Editing an antibody Fv against a DUF2829 domain-containing protein

The target is a DUF2829 domain-containing protein from Eubacteriales, possibly a single domain of it. Its binding site spans several strands and their adjoining loops.

Target sequence: MQQVLIIPVLLEERRMRPYSTYLSYKNIEQRMIHMTFEQILPELKAGKKVIRNGWSGAELYVKLVGEGQHDGEKLNPYFLINVSGEGYTVFSPTVCDILADDWKIIE

Starting Fv: VH: QVHLVQSGAEVKKPGASVKVSCKASGYTFTNAEMHWVRQAPGQRLEWMGWISPEENIIRYSQKFQDRVTITRDTSASTAYMELSSLRSEDTAVYYCALDIFFSSGRISVIWGQGTMVTVSS VL: DIVMTQSPDSLAVSLGERATINCKSSQNLLKPITGRQKVAWYQQKPGQPPKLLFYWASNRASGVPDRFSGSGSGTDFTLTISSLQAEDVAVYYCHQSGTGLDTFGGGTKVEIK

A model of the two together, with the target as the first chain:
């Protein structure tokens, strides 16, 4: 995704990030912040982190924890949300979250 | 036991920059946040920003975002706060604070000893 | 920015009496996804860094005496010292983490009357 395409267009919002030009990404960035849950679910399965654009800003990201084991028993996958000032909590998407179209990928 | 040790006091002239370090010991960085907070003499606590020690997440107070840079060196277990274009109003004690989030749901907050930065002509 | 308004600015209380400190936020601090009230309370004695007393409004930090209690929800939060001790003389700050851009209240100085 990002190796070829790091752009410094929004340098003020990205002061901690070096370089590159983001103007050529404007249309891609808007598409990436208007994704449906269906569109981001494969990215979660691939290990990417996602967030809803409409959340208040304390929500940092959601990730999928894949299948695991406990005492030899297989554990089902689940989502975690990282929230500023709280750490990780299990994330259970609501119907509104599943039907939302303001998901975006973070990386 | 977790400890945060900050760099020593500094005296700066207006227009200069200062970089305060905060070294963590006795802590393996996992789910945590390193915050920077300042306090001018006789004044309230003032939040400046935070950095995730393990991840590339940084947030800045809107008041300071044009002048503050928060960074880390994970190999040295050290975070840094740099404040540029110093004014006399920036005279304060600068603290680092580490929020540690345990799997039990408990939070621990560890504070550094503070670093006095004096800005005078 | 969320404004945290503490009252009173200073408070003189006799030993063994109740001290009550209020904090009001400009926005609701409940995080719906987690159900947590994103408020903390700190105690600061002269020449020392702050010490965490409560997080998420009412969760007691390790080592905090039982005479301290934290309560509140939404926009209104309270720190109470049920029986003031000499070692409780300090400045107390509320703090919010509701948006990922934190703020402190103005502080309340607690003194012995």
């Amino acid at each position: 995704m990002q190796q070829v395409l790091i752009i410094p267009v929004l340098l003020e919002e990205r002061r901690m990030r070096p370089y590159s030009t983001y103007l050529s990404y404007k249309n891609i960035e808007q598409r990436m912040i208007h994704m449906t849950f269906e569109q981001i679910l494969p990215e979660l399965k691939a290990g990417k982190k996602v967030i809803r654009n409409g959340w208040s800003g304390a929500e940092l990201y959601v990730k999928l924890v894949g299948e695991g084991q406990h005492d030899g028993e297989k554990l089902n996958p689940y989502f975690l949300i990282n929230v500023s000032g709280e750490g990780y909590t299990v994330f259970s998407p609501t119907v509104c979250d599943i039907l939302a179209d303001d998901w975006k990928i973070i990386e | 036991q977790v400890h945060l040790v900050q760099s020593g006091a500094e005296v700066k002239k207006p227009g200069a920059s200062v970089k305060v370090s905060c070294k963590a010991s006795g802590y393996t960085f996992t789910n945590a946040e390193m915050h920077w907070v300042r306090q001018a003499p006789g004044q309230r606590l003032e939040w400046m920003g935070w950095i995730s020690p393990e991840e590339n997440i940084i947030r800045y107070s809107q008041k300071f975002q044009d002048r503050v840079t928060i960074t880390r060196d994970t190999s040295a277990s050290t975070a840094y706060m740099e404040l540029s274009s110093l004014r006399s109003e920036d005279t304060a004690v600068y603290y680092c604070a580490l929020d540690i989030f345990f799997s039990s749901g408990r939070i621990s907050v560890i504070w550094g000893q503070g670093t006095m930065v004096t800005v005078s002509s | 920015d969320i404004v945290m308004t503490q009252s009173p600015d200073s408070l003189a209380v006799s030993l063994g009496e109740r001290a009550t400190i209020n904090c009001k936020s400009s926005q609701n601090l409940l995080k719906p996804i987690t159900g947590r009230q994103k408020v903390a309370w700190y105690q600061q004695k002269p020449g020392q860094p702050p010490k965490l007393l409560f997080y998420w409004a009412s969760n007691r930090a390790s080592g905090v005496p039982d005479r301290f209690s934290g309560s509140g929800s939404g926009t209104d939060f309270t720190l109470t010292i049920s029986s003031l001790q000499a070692e409780d003389v300090a400045v107390y700050y509320c703090h919010q983490s509701g948006t990922g851009l934190d703020t402190f209240g103005g502080g309340t100085k607690v003194e012995i009357k």

All structures and outcomes described here are computed predictions, and none has been verified by measurement. Numbering is sequential along each chain. Binder residues carry the prefix VH or VL, and unprefixed residues belong to the target.

In the starting complex, Glu86 forms salt bridges with VL Arg36 and VL Lys38 and a hydrogen bond with VL Thr34. The backbone of Gly85 hydrogen-bonds to VH Glu33 and VL Trp56, while VH Phe101 lies along Gly85 to Gly87. VH Trp50 and VH Ile57 cover Leu60, and VL Ile33 rests against Trp55, Glu59 and Ile81. Each candidate is built on and compared with the reference, the best design so far.

1. VH E55D with VL K31L is expected to raise affinity for the target. The shorter VH Asp55 keeps the salt bridge to Lys49 and the hydrogen bond and packing with Tyr61. VL Leu31 gives up the lysine's bonds to Ser56 and Glu59 for nonpolar contact with Ala58. VL Ile33 trades Ile81 for Phe91, and VL Thr99 loses a backbone bond to Ala58. Neither edit can be credited alone, and both enter the reference.

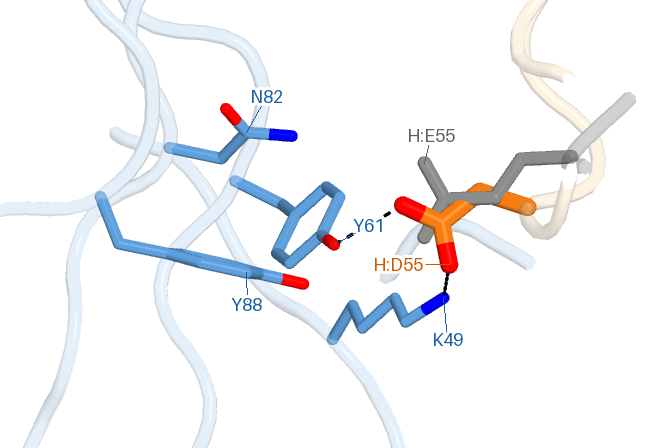
VH E55D near Lys49, Tyr61, Asn82 and Tyr88, with the old side chain gray, the new one orange and target residues blue. Dashes in these pictures mark polar contacts in a single prediction; some don't hold up in repeat predictions, and the text doesn't count them.

2. The VL S97D substitution greatly reduces predicted affinity. The serine only grazes Ala58 and Ser84, and with aspartate the Fv cannot be reliably placed on the target. A larger, charged group may be hard to accommodate here. The reference stands.

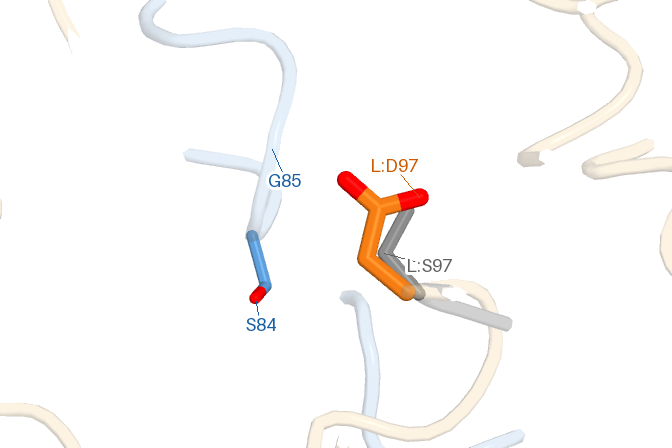
VL S97D overlaid on the reference pose, near Ser84 and Gly85.

3. With VH I57T and VL R36Q present, the binder's hold is predicted to loosen sharply. No dependable binding pose emerges. Threonine offers less hydrophobic surface for Leu60 and Tyr61, and neutral glutamine cannot replace the salt bridge to Glu86. Either loss could be responsible, and both edits are dropped.

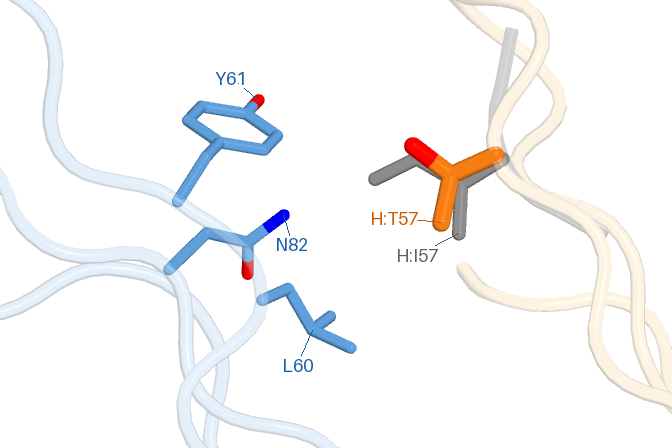
VH I57T overlaid on the reference pose, near Leu60, Tyr61 and Asn82.

4. VH E33T with VL W56N strongly destabilizes the modelled complex. The original residues lie against Ser84 and Glu86, respectively, and both bond to the Gly85 backbone. Their smaller replacements make no lasting contact, probably for lack of reach. The Lys49 salt bridge also disappears. Neither edit is kept.

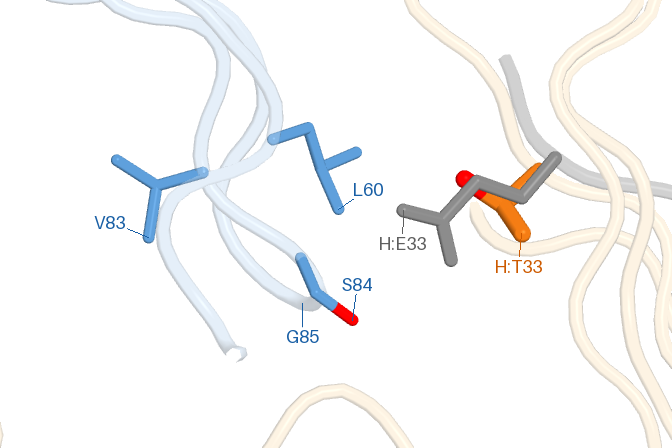
VH E33T near Leu60, Val83, Ser84 and Gly85.

5. VL I33T moves predicted binding downward. Threonine still touches Trp55 and Glu59 and adds a hydrogen bond to the latter, but it loses Phe91, and VL Trp56 loses its bond to Gly85. In this background, the new polar contacts apparently fail to repay those losses. The reference is unchanged.

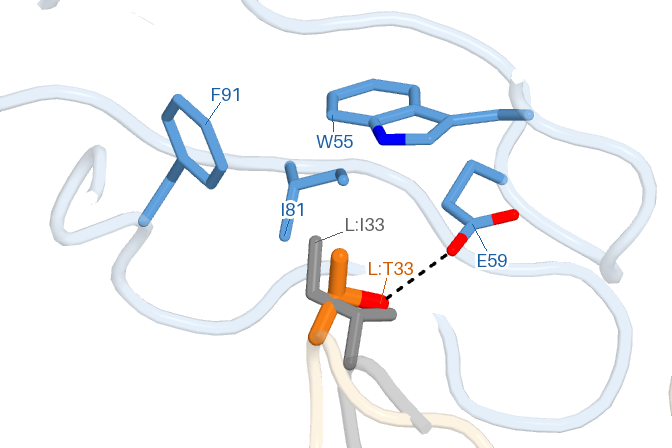
VL I33T near Trp55, Glu59, Ile81 and Phe91.

6. If VH F101P, VL L31Y and VL T99N are tested together, they should come out far behind the reference. VL Tyr31 adds contact with Val83 and a hydrogen bond to Glu59, while VL Asn99 remains peripheral. VH Pro101, however, lacks the phenyl ring's contact with Gly85, and the VL Trp56 bond to Gly85 breaks. Uncovering this glycine is a plausible cost, although no edit is isolated. All three are discarded.

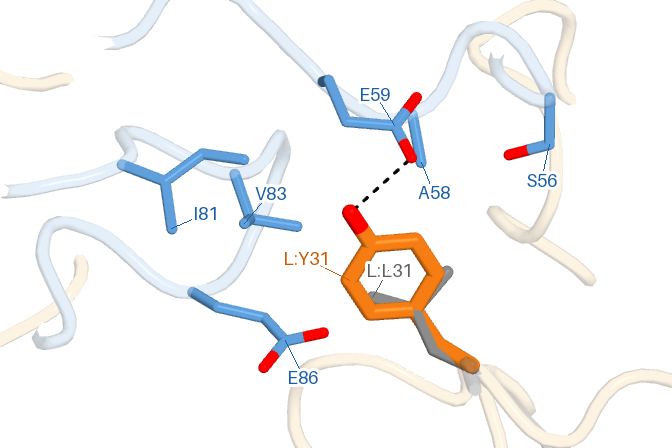
VL L31Y near Ala58, Glu59, Val83 and neighboring target residues.

7. VH S52N is expected to lower affinity severely. The serine has no persistent target contact, yet the candidate finds no reliable pose. The contacts do not explain this result, and serine stays.

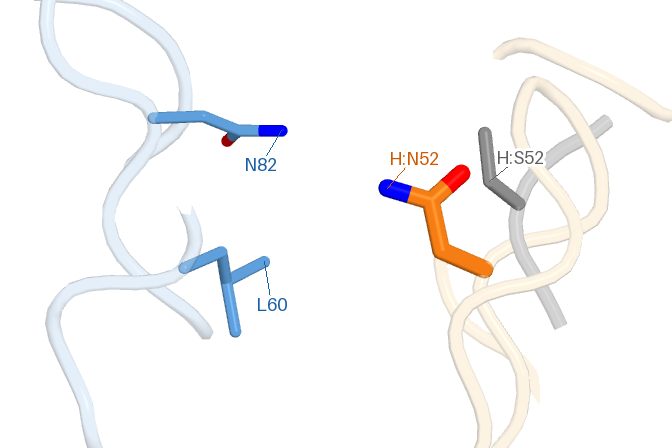
VH S52N near Leu60 and Asn82.

8. The VH E33R substitution greatly reduces computed affinity. Arginine still lies against Ser84 and now hydrogen-bonds to it, but the bond to the Gly85 backbone is gone, as it is with threonine in candidate 4. This suggests that the position needs a hydrogen-bond acceptor with glutamate's reach. The edit is rejected.

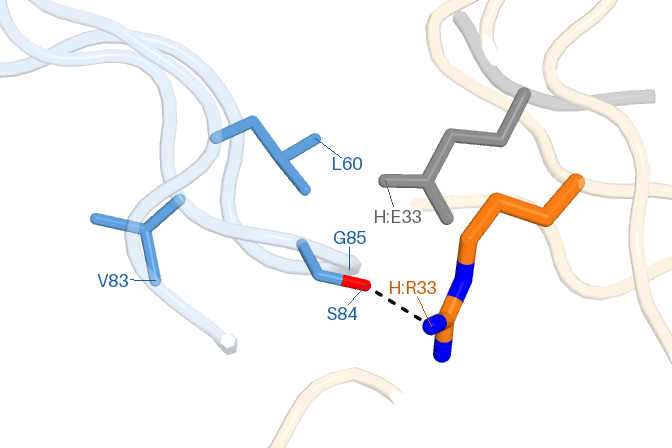
VH E33R near Leu60, Val83, Ser84 and Gly85.

9. With VH D99N present, the binder's hold is predicted to tighten. Neither side chain contacts the target consistently, so the interface offers no direct explanation. Removing a charge might settle the third VH binding loop or ease the approach to acidic Glu86. This candidate becomes the reference.

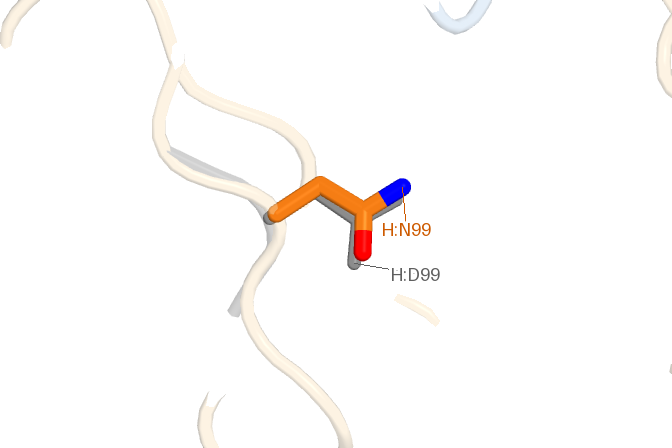
VH D99N, with no target residue close enough to be drawn.

10. VH N56G with VL I33T strongly destabilizes the predicted complex. In the reference, VH Asn56 only brushes Glu107, whereas VL Ile33 now nestles among Trp55, Glu59, Ile81 and Phe91. The candidate has no trustworthy pose. Extra loop flexibility from glycine or reduced hydrophobic packing could contribute, and neither edit is retained.

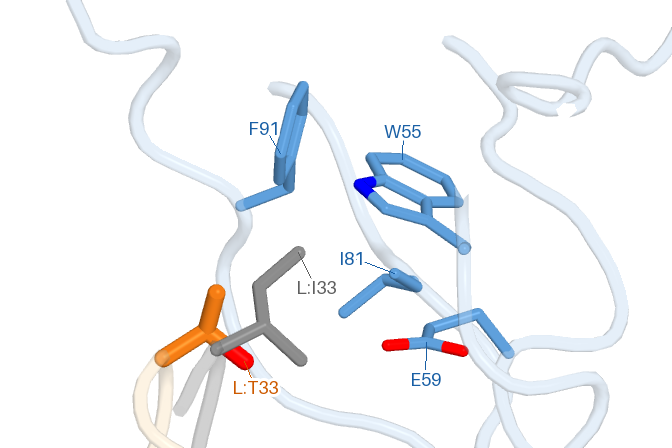
VL I33T overlaid on the reference pose, near Trp55, Glu59, Ile81 and Phe91.

11. VL I33T alone, now in the VH Asn99 background, sends predicted binding steeply downward. Again the Fv cannot be placed with confidence, so the glycine of candidate 10 is not needed for such a loss. This reference seems to depend on isoleucine reaching Ile81 and Phe91, and it remains unchanged.

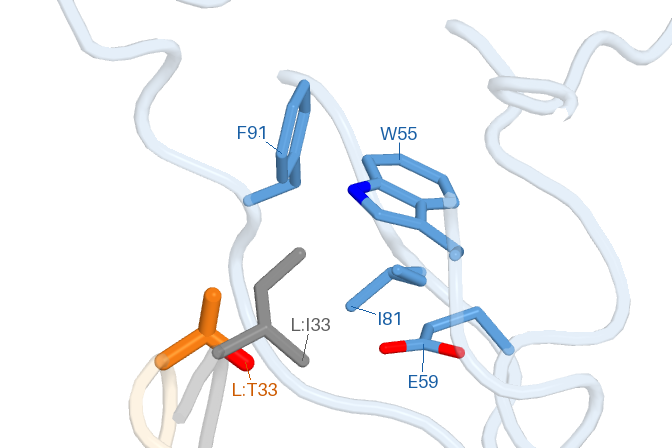
VL I33T superimposed on the reference pose, beside Trp55, Glu59, Ile81 and Phe91.

12. If VH S52N is tested in the VH Asn99 background, it should come out far behind the reference. As in candidate 7, there is no steady serine contact to lose and no reliable new pose to inspect. Crowding within the loop is one possible cause. The edit is not kept.

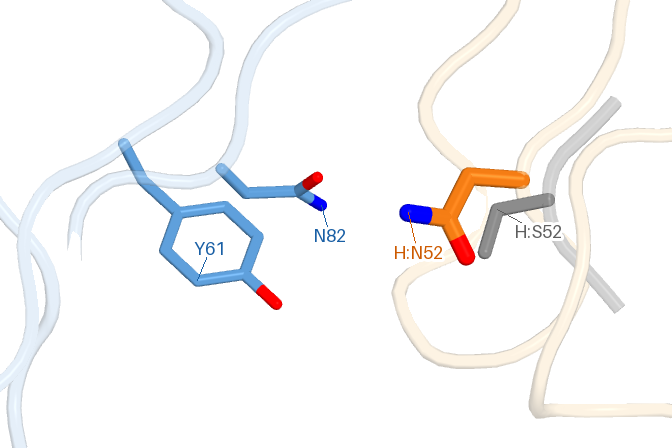
VH S52N overlaid on the reference pose, near Tyr61 and Asn82.

13. VH N31V is expected to lower affinity. Both side chains lie against Tyr88, so the contacts leave the difference unexplained. This position may suit a polar amide better than a branched hydrocarbon. The reference stands.

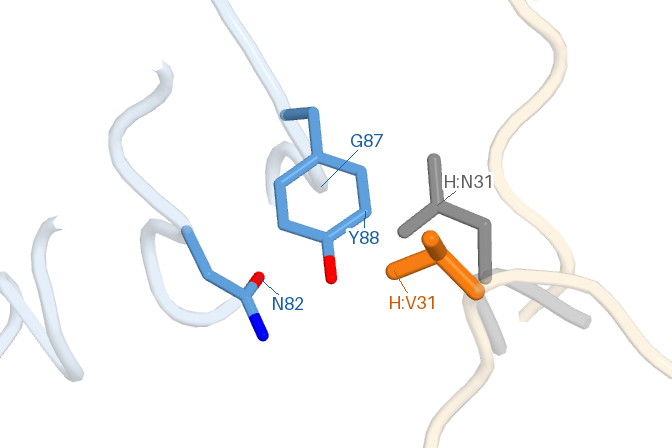
VH N31V near Asn82, Gly87 and Tyr88.

14. The combined VH S52N, VH P53L and VL I33T substitutions enhance predicted affinity. VH Asn52 now grazes Leu60 and Asn82, while VH Leu53, like the proline, makes no steady contact. VL Thr33 exchanges Ile81 and Phe91 for a hydrogen bond to Glu59. VH Asp55 swaps its Lys49 salt bridge for a bond to Asn82, VH Trp50 gains Ser84, VL Leu31 gains Glu59, and VH Asn31 leaves Tyr88. Two of these edits are unfavorable alone. Removing the rigid proline may let the loop accommodate asparagine and reseat the Fv, but no candidate isolates that edit. All three are carried forward.

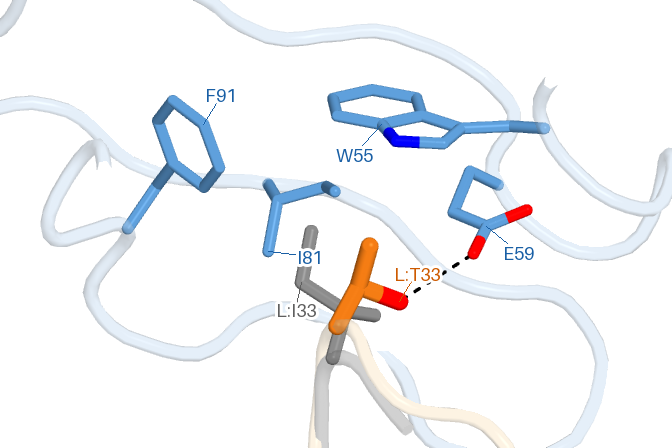
VL I33T beside Trp55, Glu59, Ile81 and Phe91.

Candidate 14 is the best design overall, carrying VH S52N, P53L, E55D and D99N with VL K31L and I33T. It is predicted to bind far better than the starting Fv, and its interface is modelled with moderate confidence.

Final Fv: VH: QVHLVQSGAEVKKPGASVKVSCKASGYTFTNAEMHWVRQAPGQRLEWMGWINLEDNIIRYSQKFQDRVTITRDTSASTAYMELSSLRSEDTAVYYCALNIFFSSGRISVIWGQGTMVTVSS VL: DIVMTQSPDSLAVSLGERATINCKSSQNLLLPTTGRQKVAWYQQKPGQPPKLLFYWASNRASGVPDRFSGSGSGTDFTLTISSLQAEDVAVYYCHQSGTGLDTFGGGTKVEIK

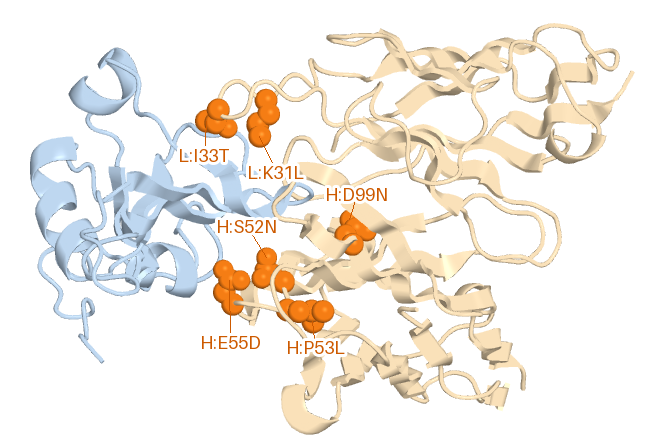
The final complex, with the target pale blue, the binder pale orange and side chains that differ from the start as orange spheres.

The predictions favor a binder that encloses the segment from Ser84 to Gly87. Cationic VL Arg36 and VL Lys38 pair with Glu86, assisted by the hydroxyl of VL Thr34. Acidic VH Glu33 and the indole of VL Trp56 bond to the Gly85 backbone, and aromatic VH Phe101 covers it. Around this center, the favored design places hydrophobic VH Trp50 and VH Ile57 on Leu60, a short acid at VH 55 beside Tyr61 and Asn82, and leucine at VL 31 against Ala58.

The predictions disfavor arginine at VH 33, aspartate at VL 97, valine at VH 31, and combinations that strip contacts from Gly85 or Glu86. They prefer a neutral amide to an acid at VH 99, even without direct contact. Asparagine at VH 52 and threonine at VL 33 are best avoided singly, being favored only when they appear together with leucine at VH 53.